Substitutions in a minibinder designed against a HicB family antitoxin

The target was a bacterial type II toxin-antitoxin system HicB family antitoxin: MRYPIAIEPGTDGSAYGVIVPDLPGCFSAGNTLDEAVANAEEAILLFLEDAIEEGTMPPAASTLEALRSRADFSGWTWALANVDLAKLSTKAVRVNITVPDRLLTAIDSYAERHGETRSGFLTRAAMEAMRAA

The starting design was a 74-residue minibinder: SLYERKVEGLKEIIREVREKIEEGSRQWKRLKHRLGYLQAPNPRYEELRKAVKKVVEKINRMHGGKFQYYVDLL

Modelled complex:
């Protein structure tokens, strides 16, 4: 799952500040751009956990094109934060499900190609399906 | 400036609360990210203050009201 992140133009001696325009109240920072992106991924995961605990579904990610054209982000650096939804909680519950064998193979192949676990894929797909409803 | 004083005050509240909760816990990490953002050149103070208040309110509930002092400052 990917969210666009906006990184404030820096000044010498300041951290790179990060906001996530689609997730109001999600903030992070880093001393380098690489750190700012990595820290944003953790901050987004924590934000999504809060939303789920509150019984809300977070909004879908906007396109970079829609966001970077906004005047309030003129001169800001844009990146995509990749979030593995399998990491939403250390209190994961083990469940047994039955899945058609060919579909499970396709799921596992897809997840591997996209840097997800089977559980991460299923969690993301469930969230996306529930948001569309 | 008044704005800079507000930012420094918010940093201090975050530091004090983080010192009193389990290092590496999810709430500790939520506060870590907000404290980090306050080091940026132009933090969005009001949005950030509200986000910090929500986290501290949750910490307060988890700790039997022991953090009410900080909730009241926010």
């Amino acid at each position: 799952m990917r969210y666009p992140i906006a990184i404030e133009p820096g000044t010498d001696g300041s951290a790179y500040g990060v906001i996530v325009p689609d997730l109001p109240g999600c903030f992070s920072a880093g001393n380098t751009l690489d750190e700012a992106v990595a820290n944003a991924e953790e901050a987004i995961l924590l934000f999504l956990e809060d939303a789920i605990e509150e019984g809300t579904m977070p909004p879908a990610a906007s396109t970079l094109e829609a966001l970077r054209s906004r005047a309030d982000f003129s001169g800001w650096t844009w990146a995509l934060a990749n979030v593995d939804l399998a990491k939403l909680s250390t209190k994961a519950v083990r469940v047994n499900i039955t899945v058609p064998d060919r579909l499970l193979t396709a799921i596992d192949s897809y997840a591997e190609r996209h840097g997800e676990t089977r559980s991460g894929f299923l969690t993301r797909a469930a969230m996306e399906a529930m948001r569309a409803a | 400036s008044l704005y800079e004083r507000k930012v420094e005050g918010l940093k201090e509240i975050i530091r004090e609360v983080r010192e009193k909760i389990e290092e590496g816990s999810r709430q500790w990490k939520r506060l870590k990210h907000r404290l980090g953002y306050l080091q940026a050149p132009n933090p969005r103070y009001e949005e950030l203050r509200k986000a910090v208040k929500k986290v501290v309110e949750k910490i307060n509930r988890m700790h039997g009201g022991k953090f009410q002092y900080y909730v009241d400052l926010l």

The site spanned a target helix bearing Leu46 and the acidic Glu42, Glu49, Asp50, Glu53 and Glu54, strands carrying Gly17, Ile19, Phe27 and Ser28, and loops containing Glu8, Ala15 and Gly25. The binder faced it with its second and third helices and the loop between them. All structures and binding outcomes described here were computed predictions, not experimental measurements. Every substitution was made in the binder, on the running best, which was initially the starting design.

1. Tyr37Trp and Pro41His were introduced together. Tyr37 had packed against target Gly17, Ile19 and Phe27, and Pro41 against target Glu8 and Ser14. The design ranked far worse and was discarded. Tryptophan kept the tyrosine's contacts and added target Val18, but histidine only grazed target Glu8, and binder Gln39 lost its backbone hydrogen bond to target Ala15. Either the larger ring or the loss of the rigid proline may have displaced this segment.

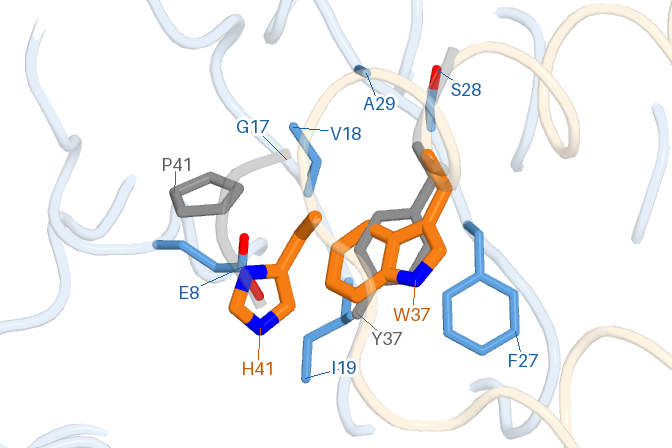
Tyr37Trp and Pro41His near target Glu8, Ile19 and Phe27, with old side chains in gray, new ones in orange and target residues in blue. The close-ups each come from a single predicted structure, whose polar contacts are dashed; only those that persist from model to model count as bonds in the text.

2. Gln39Tyr altered the residue whose backbone bonded to that of target Ala15. This design ranked better and became the running best. Tyrosine made the same hydrogen bond and nothing more, so the contacts did not explain the gain.

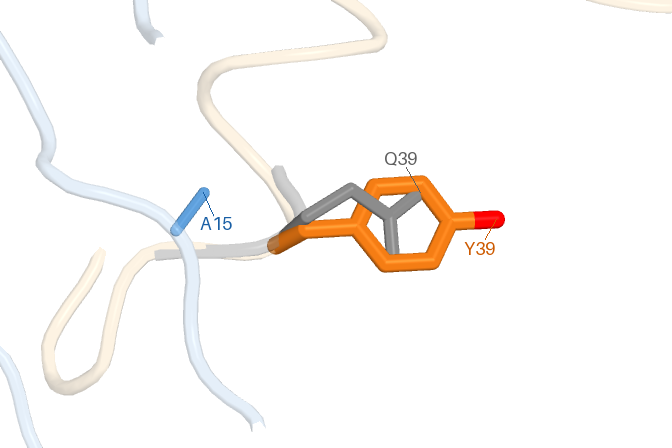
Gln39Tyr beside target Ala15.

3. Arg34Leu was paired with Lys53Arg. Arg34 had hydrogen-bonded to the backbone of target Gly25, while Lys53 had no stable target contact. The pair ranked better, and both were carried forward. Leucine packed against target Phe27, and binder Arg53 made no lasting contact. Removing a charge from beside an aromatic ring may have helped, although the two effects could not be separated.

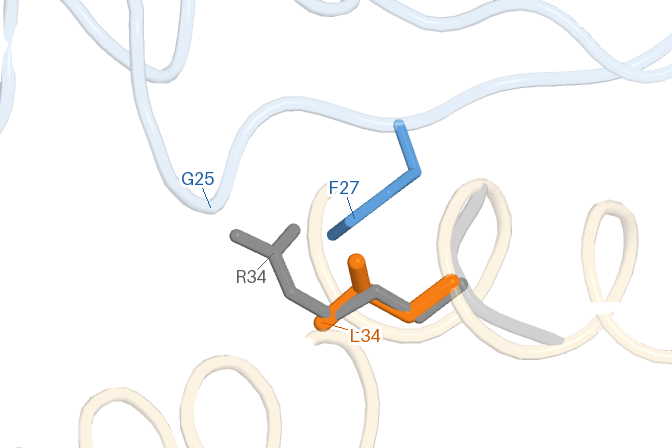
Arg34Leu with target Gly25 and Phe27.

4. His33Phe and Leu34Glu changed adjacent residues. His33 had hydrogen-bonded to target Ser28 and Glu42 and packed against target Asn39 and Ala43; Leu34 had rested on target Phe27. The result ranked worse and was dropped. Phenylalanine kept the packing and reached target Leu46 but could form neither hydrogen bond, while glutamate found no steady partner. Lost polar bonds, an added negative charge near an acidic surface, or both could have been responsible.

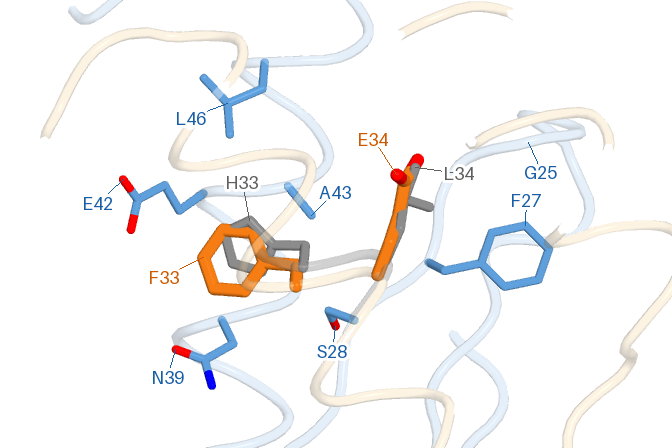
His33Phe and Leu34Glu near target Phe27, Ser28 and Glu42.

5. Leu34Ala and Glu47Gly shortened two side chains that had packed on target Phe27. The ranking hardly moved, and the running best stood. Alanine lost the contact and glycine barely reached the ring, suggesting that neither packing interaction was essential.

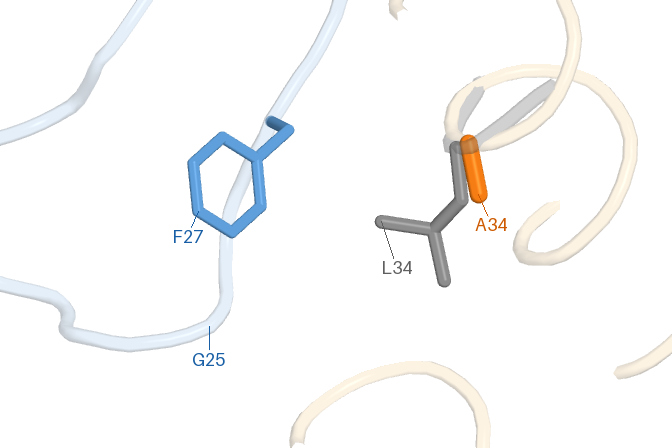
Leu34Ala with target Gly25 and Phe27.

6. Lys58His replaced a lysine that formed salt bridges with target Asp50, Glu53 and Glu54. It ranked about the same and was not retained. Histidine merely brushed these acids, so the bridges probably contributed little, as is common for ion pairs exposed to water.

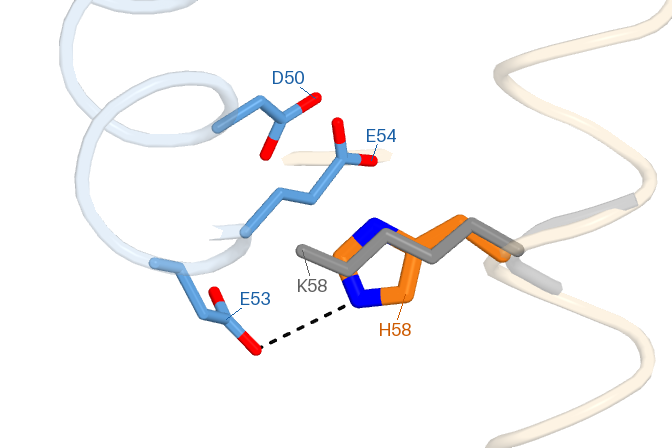
Lys58His opposite target Asp50, Glu53 and Glu54.

7. Lys32Pro fell within the second helix, where lysine had paired with target Glu42. The design ranked far worse and was rejected. Proline had no steady target contact, and binder Arg26 lost its salt bridges to target Asp50 and Glu53. Lacking a backbone amide hydrogen, proline probably distorted the helix that carried much of the interface.

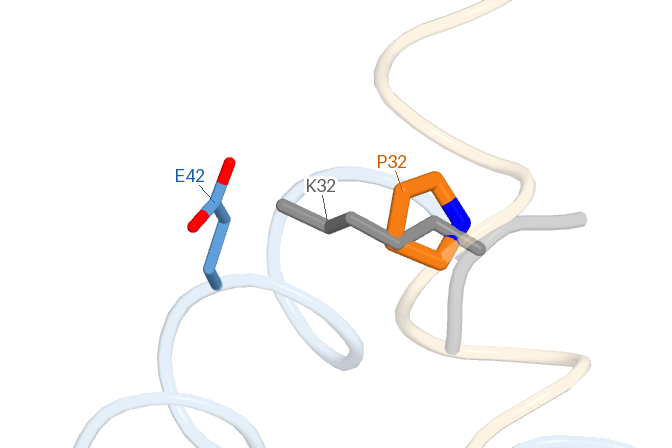
Lys32Pro near target Glu42.

8. Gln27Met exchanged a side chain that had hydrogen-bonded to target Asp50. The design ranked level with the running best, which was kept. Methionine made only glancing contact with that aspartate, implying that the bond was dispensable.

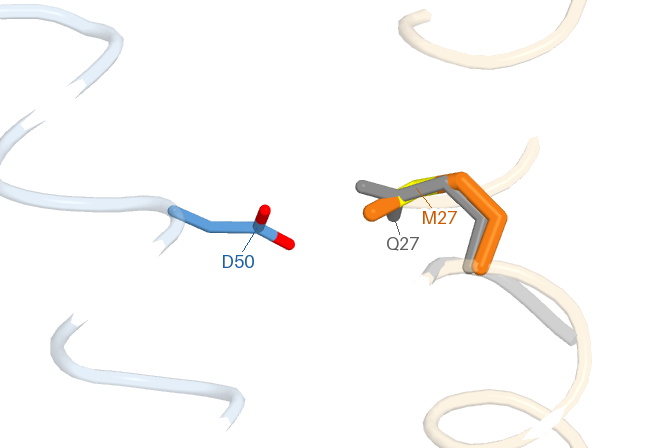
Gln27Met beside target Asp50.

9. Lys29Arg accompanied Arg44Pro. Lys29 had packed on target Leu46, and the loop residue Arg44 had touched target Ile19 and paired with target Asp72. The ranking was essentially unchanged, and neither was adopted. Binder Arg29 retained its packing and formed a salt bridge to target Glu42, while binder Lys32 lost its own. Proline gave up both contacts and just reached target Phe27. Gains and losses may have cancelled, and a loop can often accommodate proline.

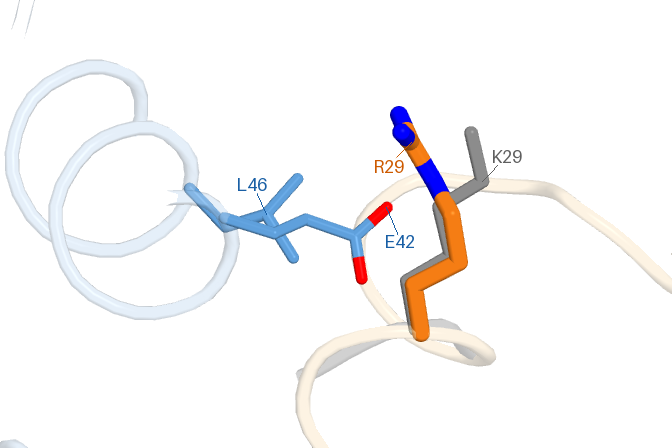
Lys29Arg with target Glu42 and Leu46.

10. Lys58Leu revisited the lysine bridging target Asp50, Glu53 and Glu54. It ranked much like the running best and was set aside. Leucine packed on target Asp50 and Glu54 without any charge pairing, reinforcing the inference that this position did not need a positive charge.

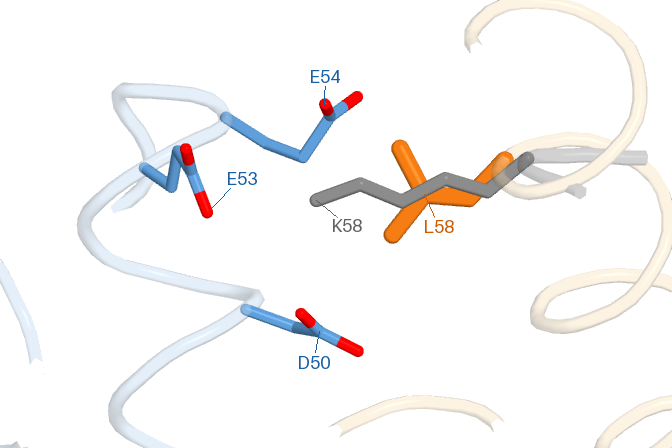
Lys58Leu opposite target Asp50, Glu53 and Glu54.

11. Gly36Ile and Ala40Ser enlarged two small residues. Gly36 had lightly touched target Ala15 and Ala29, and Ala40 had skimmed target Glu8, Ser14, Ala15 and Gly17. No clear change in rank followed, so the running best remained. Isoleucine packed on target Ala29, and serine kept alanine's faint contacts. There was apparently room for both, but little net benefit.

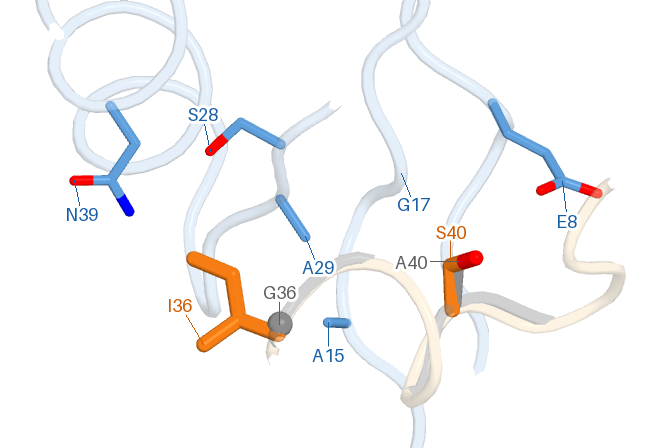
Gly36Ile and Ala40Ser near target Ala15, Gly17 and Ala29.

12. Leu34Arg was combined with Tyr39Ser. Leu34 had packed on target Phe27, and the Tyr39 backbone had bonded to target Ala15. This combination ranked worse and was abandoned. Arginine traded the packing for its original bond to target Gly25, and serine preserved the backbone bond. The decline was consistent with undoing earlier gains at either position, though it could not be assigned to one.

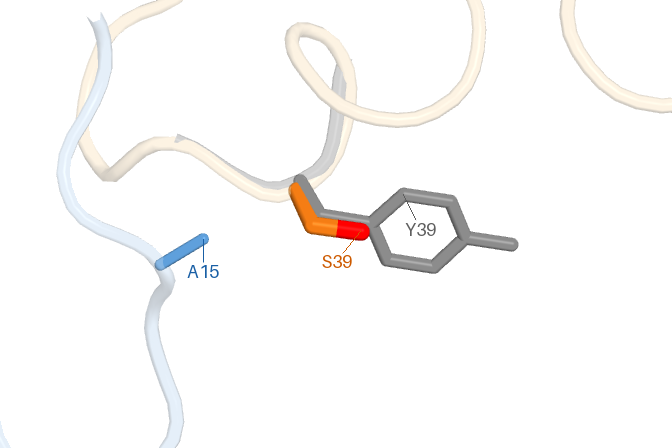
Tyr39Ser beside target Ala15.

13. Arg26His changed a residue that packed on target Leu46 and formed salt bridges with target Glu49, Asp50 and Glu53. It ranked neither better nor worse and was not taken forward. Histidine kept the packing and hydrogen-bonded to target Glu49, Asp50 and the Leu46 backbone, which plausibly compensated for the ion pairs.

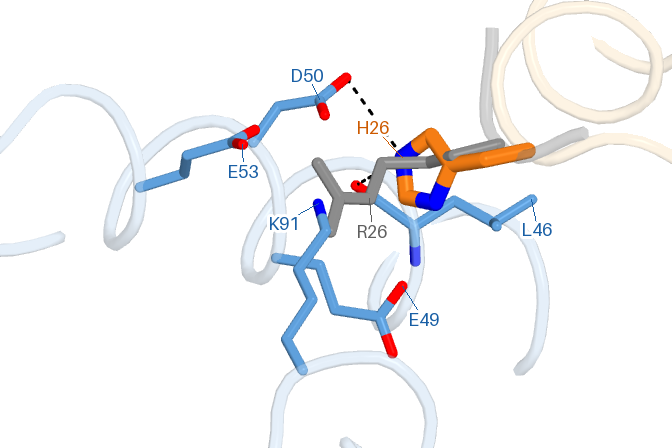
Arg26His among target Leu46, Glu49, Asp50 and Glu53.

14. Arg61His replaced a salt-bridge partner of target Glu54. With a similar rank, the design left the running best in place. Histidine had no persistent target contact, so this outlying bridge also appeared expendable.

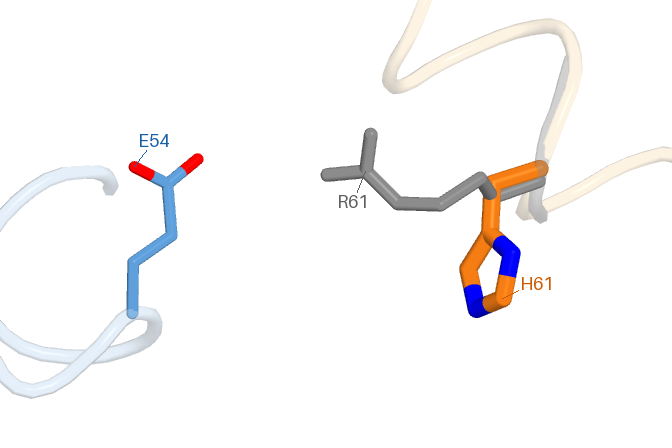
Arg61His near target Glu54.

15. Arg30Gln and Tyr39Trp were made together. Arg30 had packed on target Leu46 and paired with target Asp50, while Tyr39 held the backbone bond to target Ala15. The design ranked about equally and was not kept. Glutamine retained the leucine contact and hydrogen-bonded to the aspartate, and tryptophan maintained the backbone bond. Each seemed an adequate replacement, unless opposing effects cancelled.

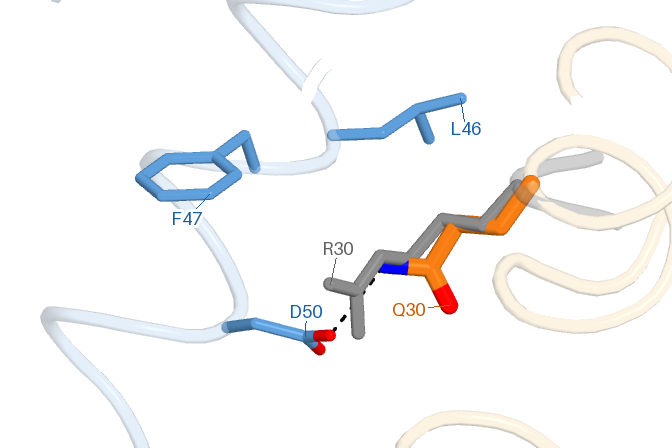
Arg30Gln with target Leu46, Phe47 and Asp50.

16. Leu34Phe put an aromatic ring where leucine had met target Phe27. The rank stayed much the same, as did the running best. Phenylalanine packed on the same residue. Since the alanine design had also held its rank, side-chain size here probably mattered little.

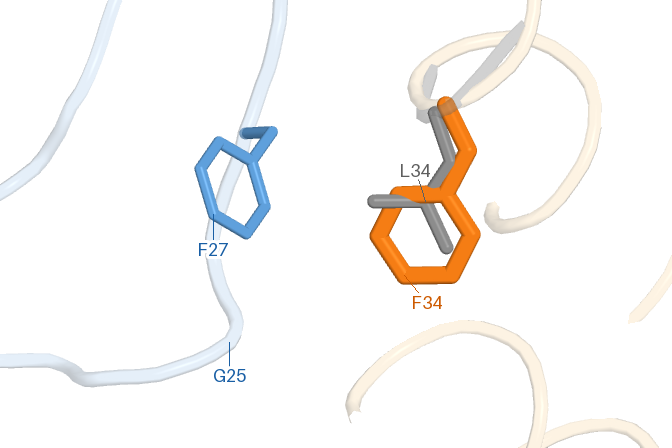
Leu34Phe with target Gly25 and Phe27.

17. Lys32Tyr again replaced the lysine paired with target Glu42. This design ranked on a par with the running best and was not adopted. Tyrosine made no stable target contact, so the salt bridge was evidently unnecessary, and the earlier proline penalty more likely arose from the backbone.

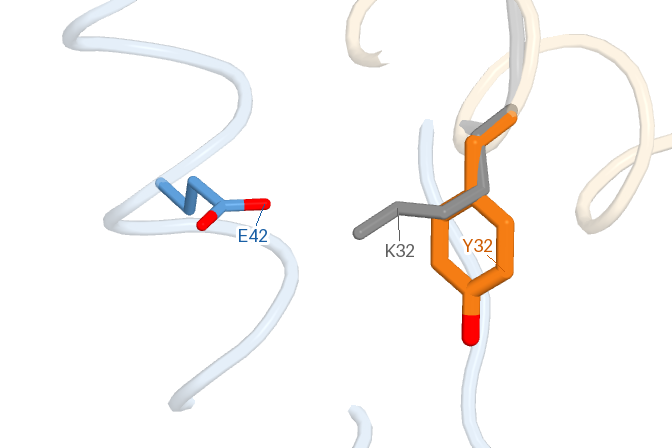
Lys32Tyr near target Glu42.

The best design overall was the third, which carried Arg34Leu, Gln39Tyr and Lys53Arg, ranked far better than the start and had a confidently predicted interface: SLYERKVEGLKEIIREVREKIEEGSRQWKRLKHLLGYLYAPNPRYEELRKAVRKVVEKINRMHGGKFQYYVDLL

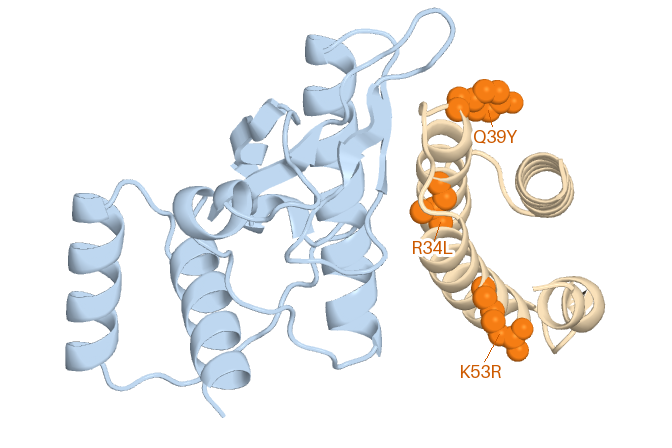
The final complex, with the target in pale blue, the binder in pale orange and side chains that differ from the start as orange spheres.

The predictions favored an unbroken second helix, presenting binder His33 to hydrogen-bond with target Ser28 and Glu42 and binder Tyr37 to cover target Gly17, Ile19 and Phe27, followed by Pro41 in the binder's loop. These residues were changed only in pairs, so their individual importance remained an inference. Designs ranked best with an uncharged residue at binder position 34, whether leucine, alanine or phenylalanine, and an aromatic one at position 39, whose backbone bonded to target Ala15.

Along the target's acidic helix, hydrogen-bonding side chains appeared sufficient at binder positions 26 and 30, and the salt bridges from positions 32, 58 and 61 could each be lost with little change in predicted binding. The clearest thing to avoid was proline within the second helix, as at position 32. The predictions also disfavored Tyr37Trp with Pro41His, and both combinations that placed a charge at position 34: glutamate with His33Phe, and arginine with Tyr39Ser.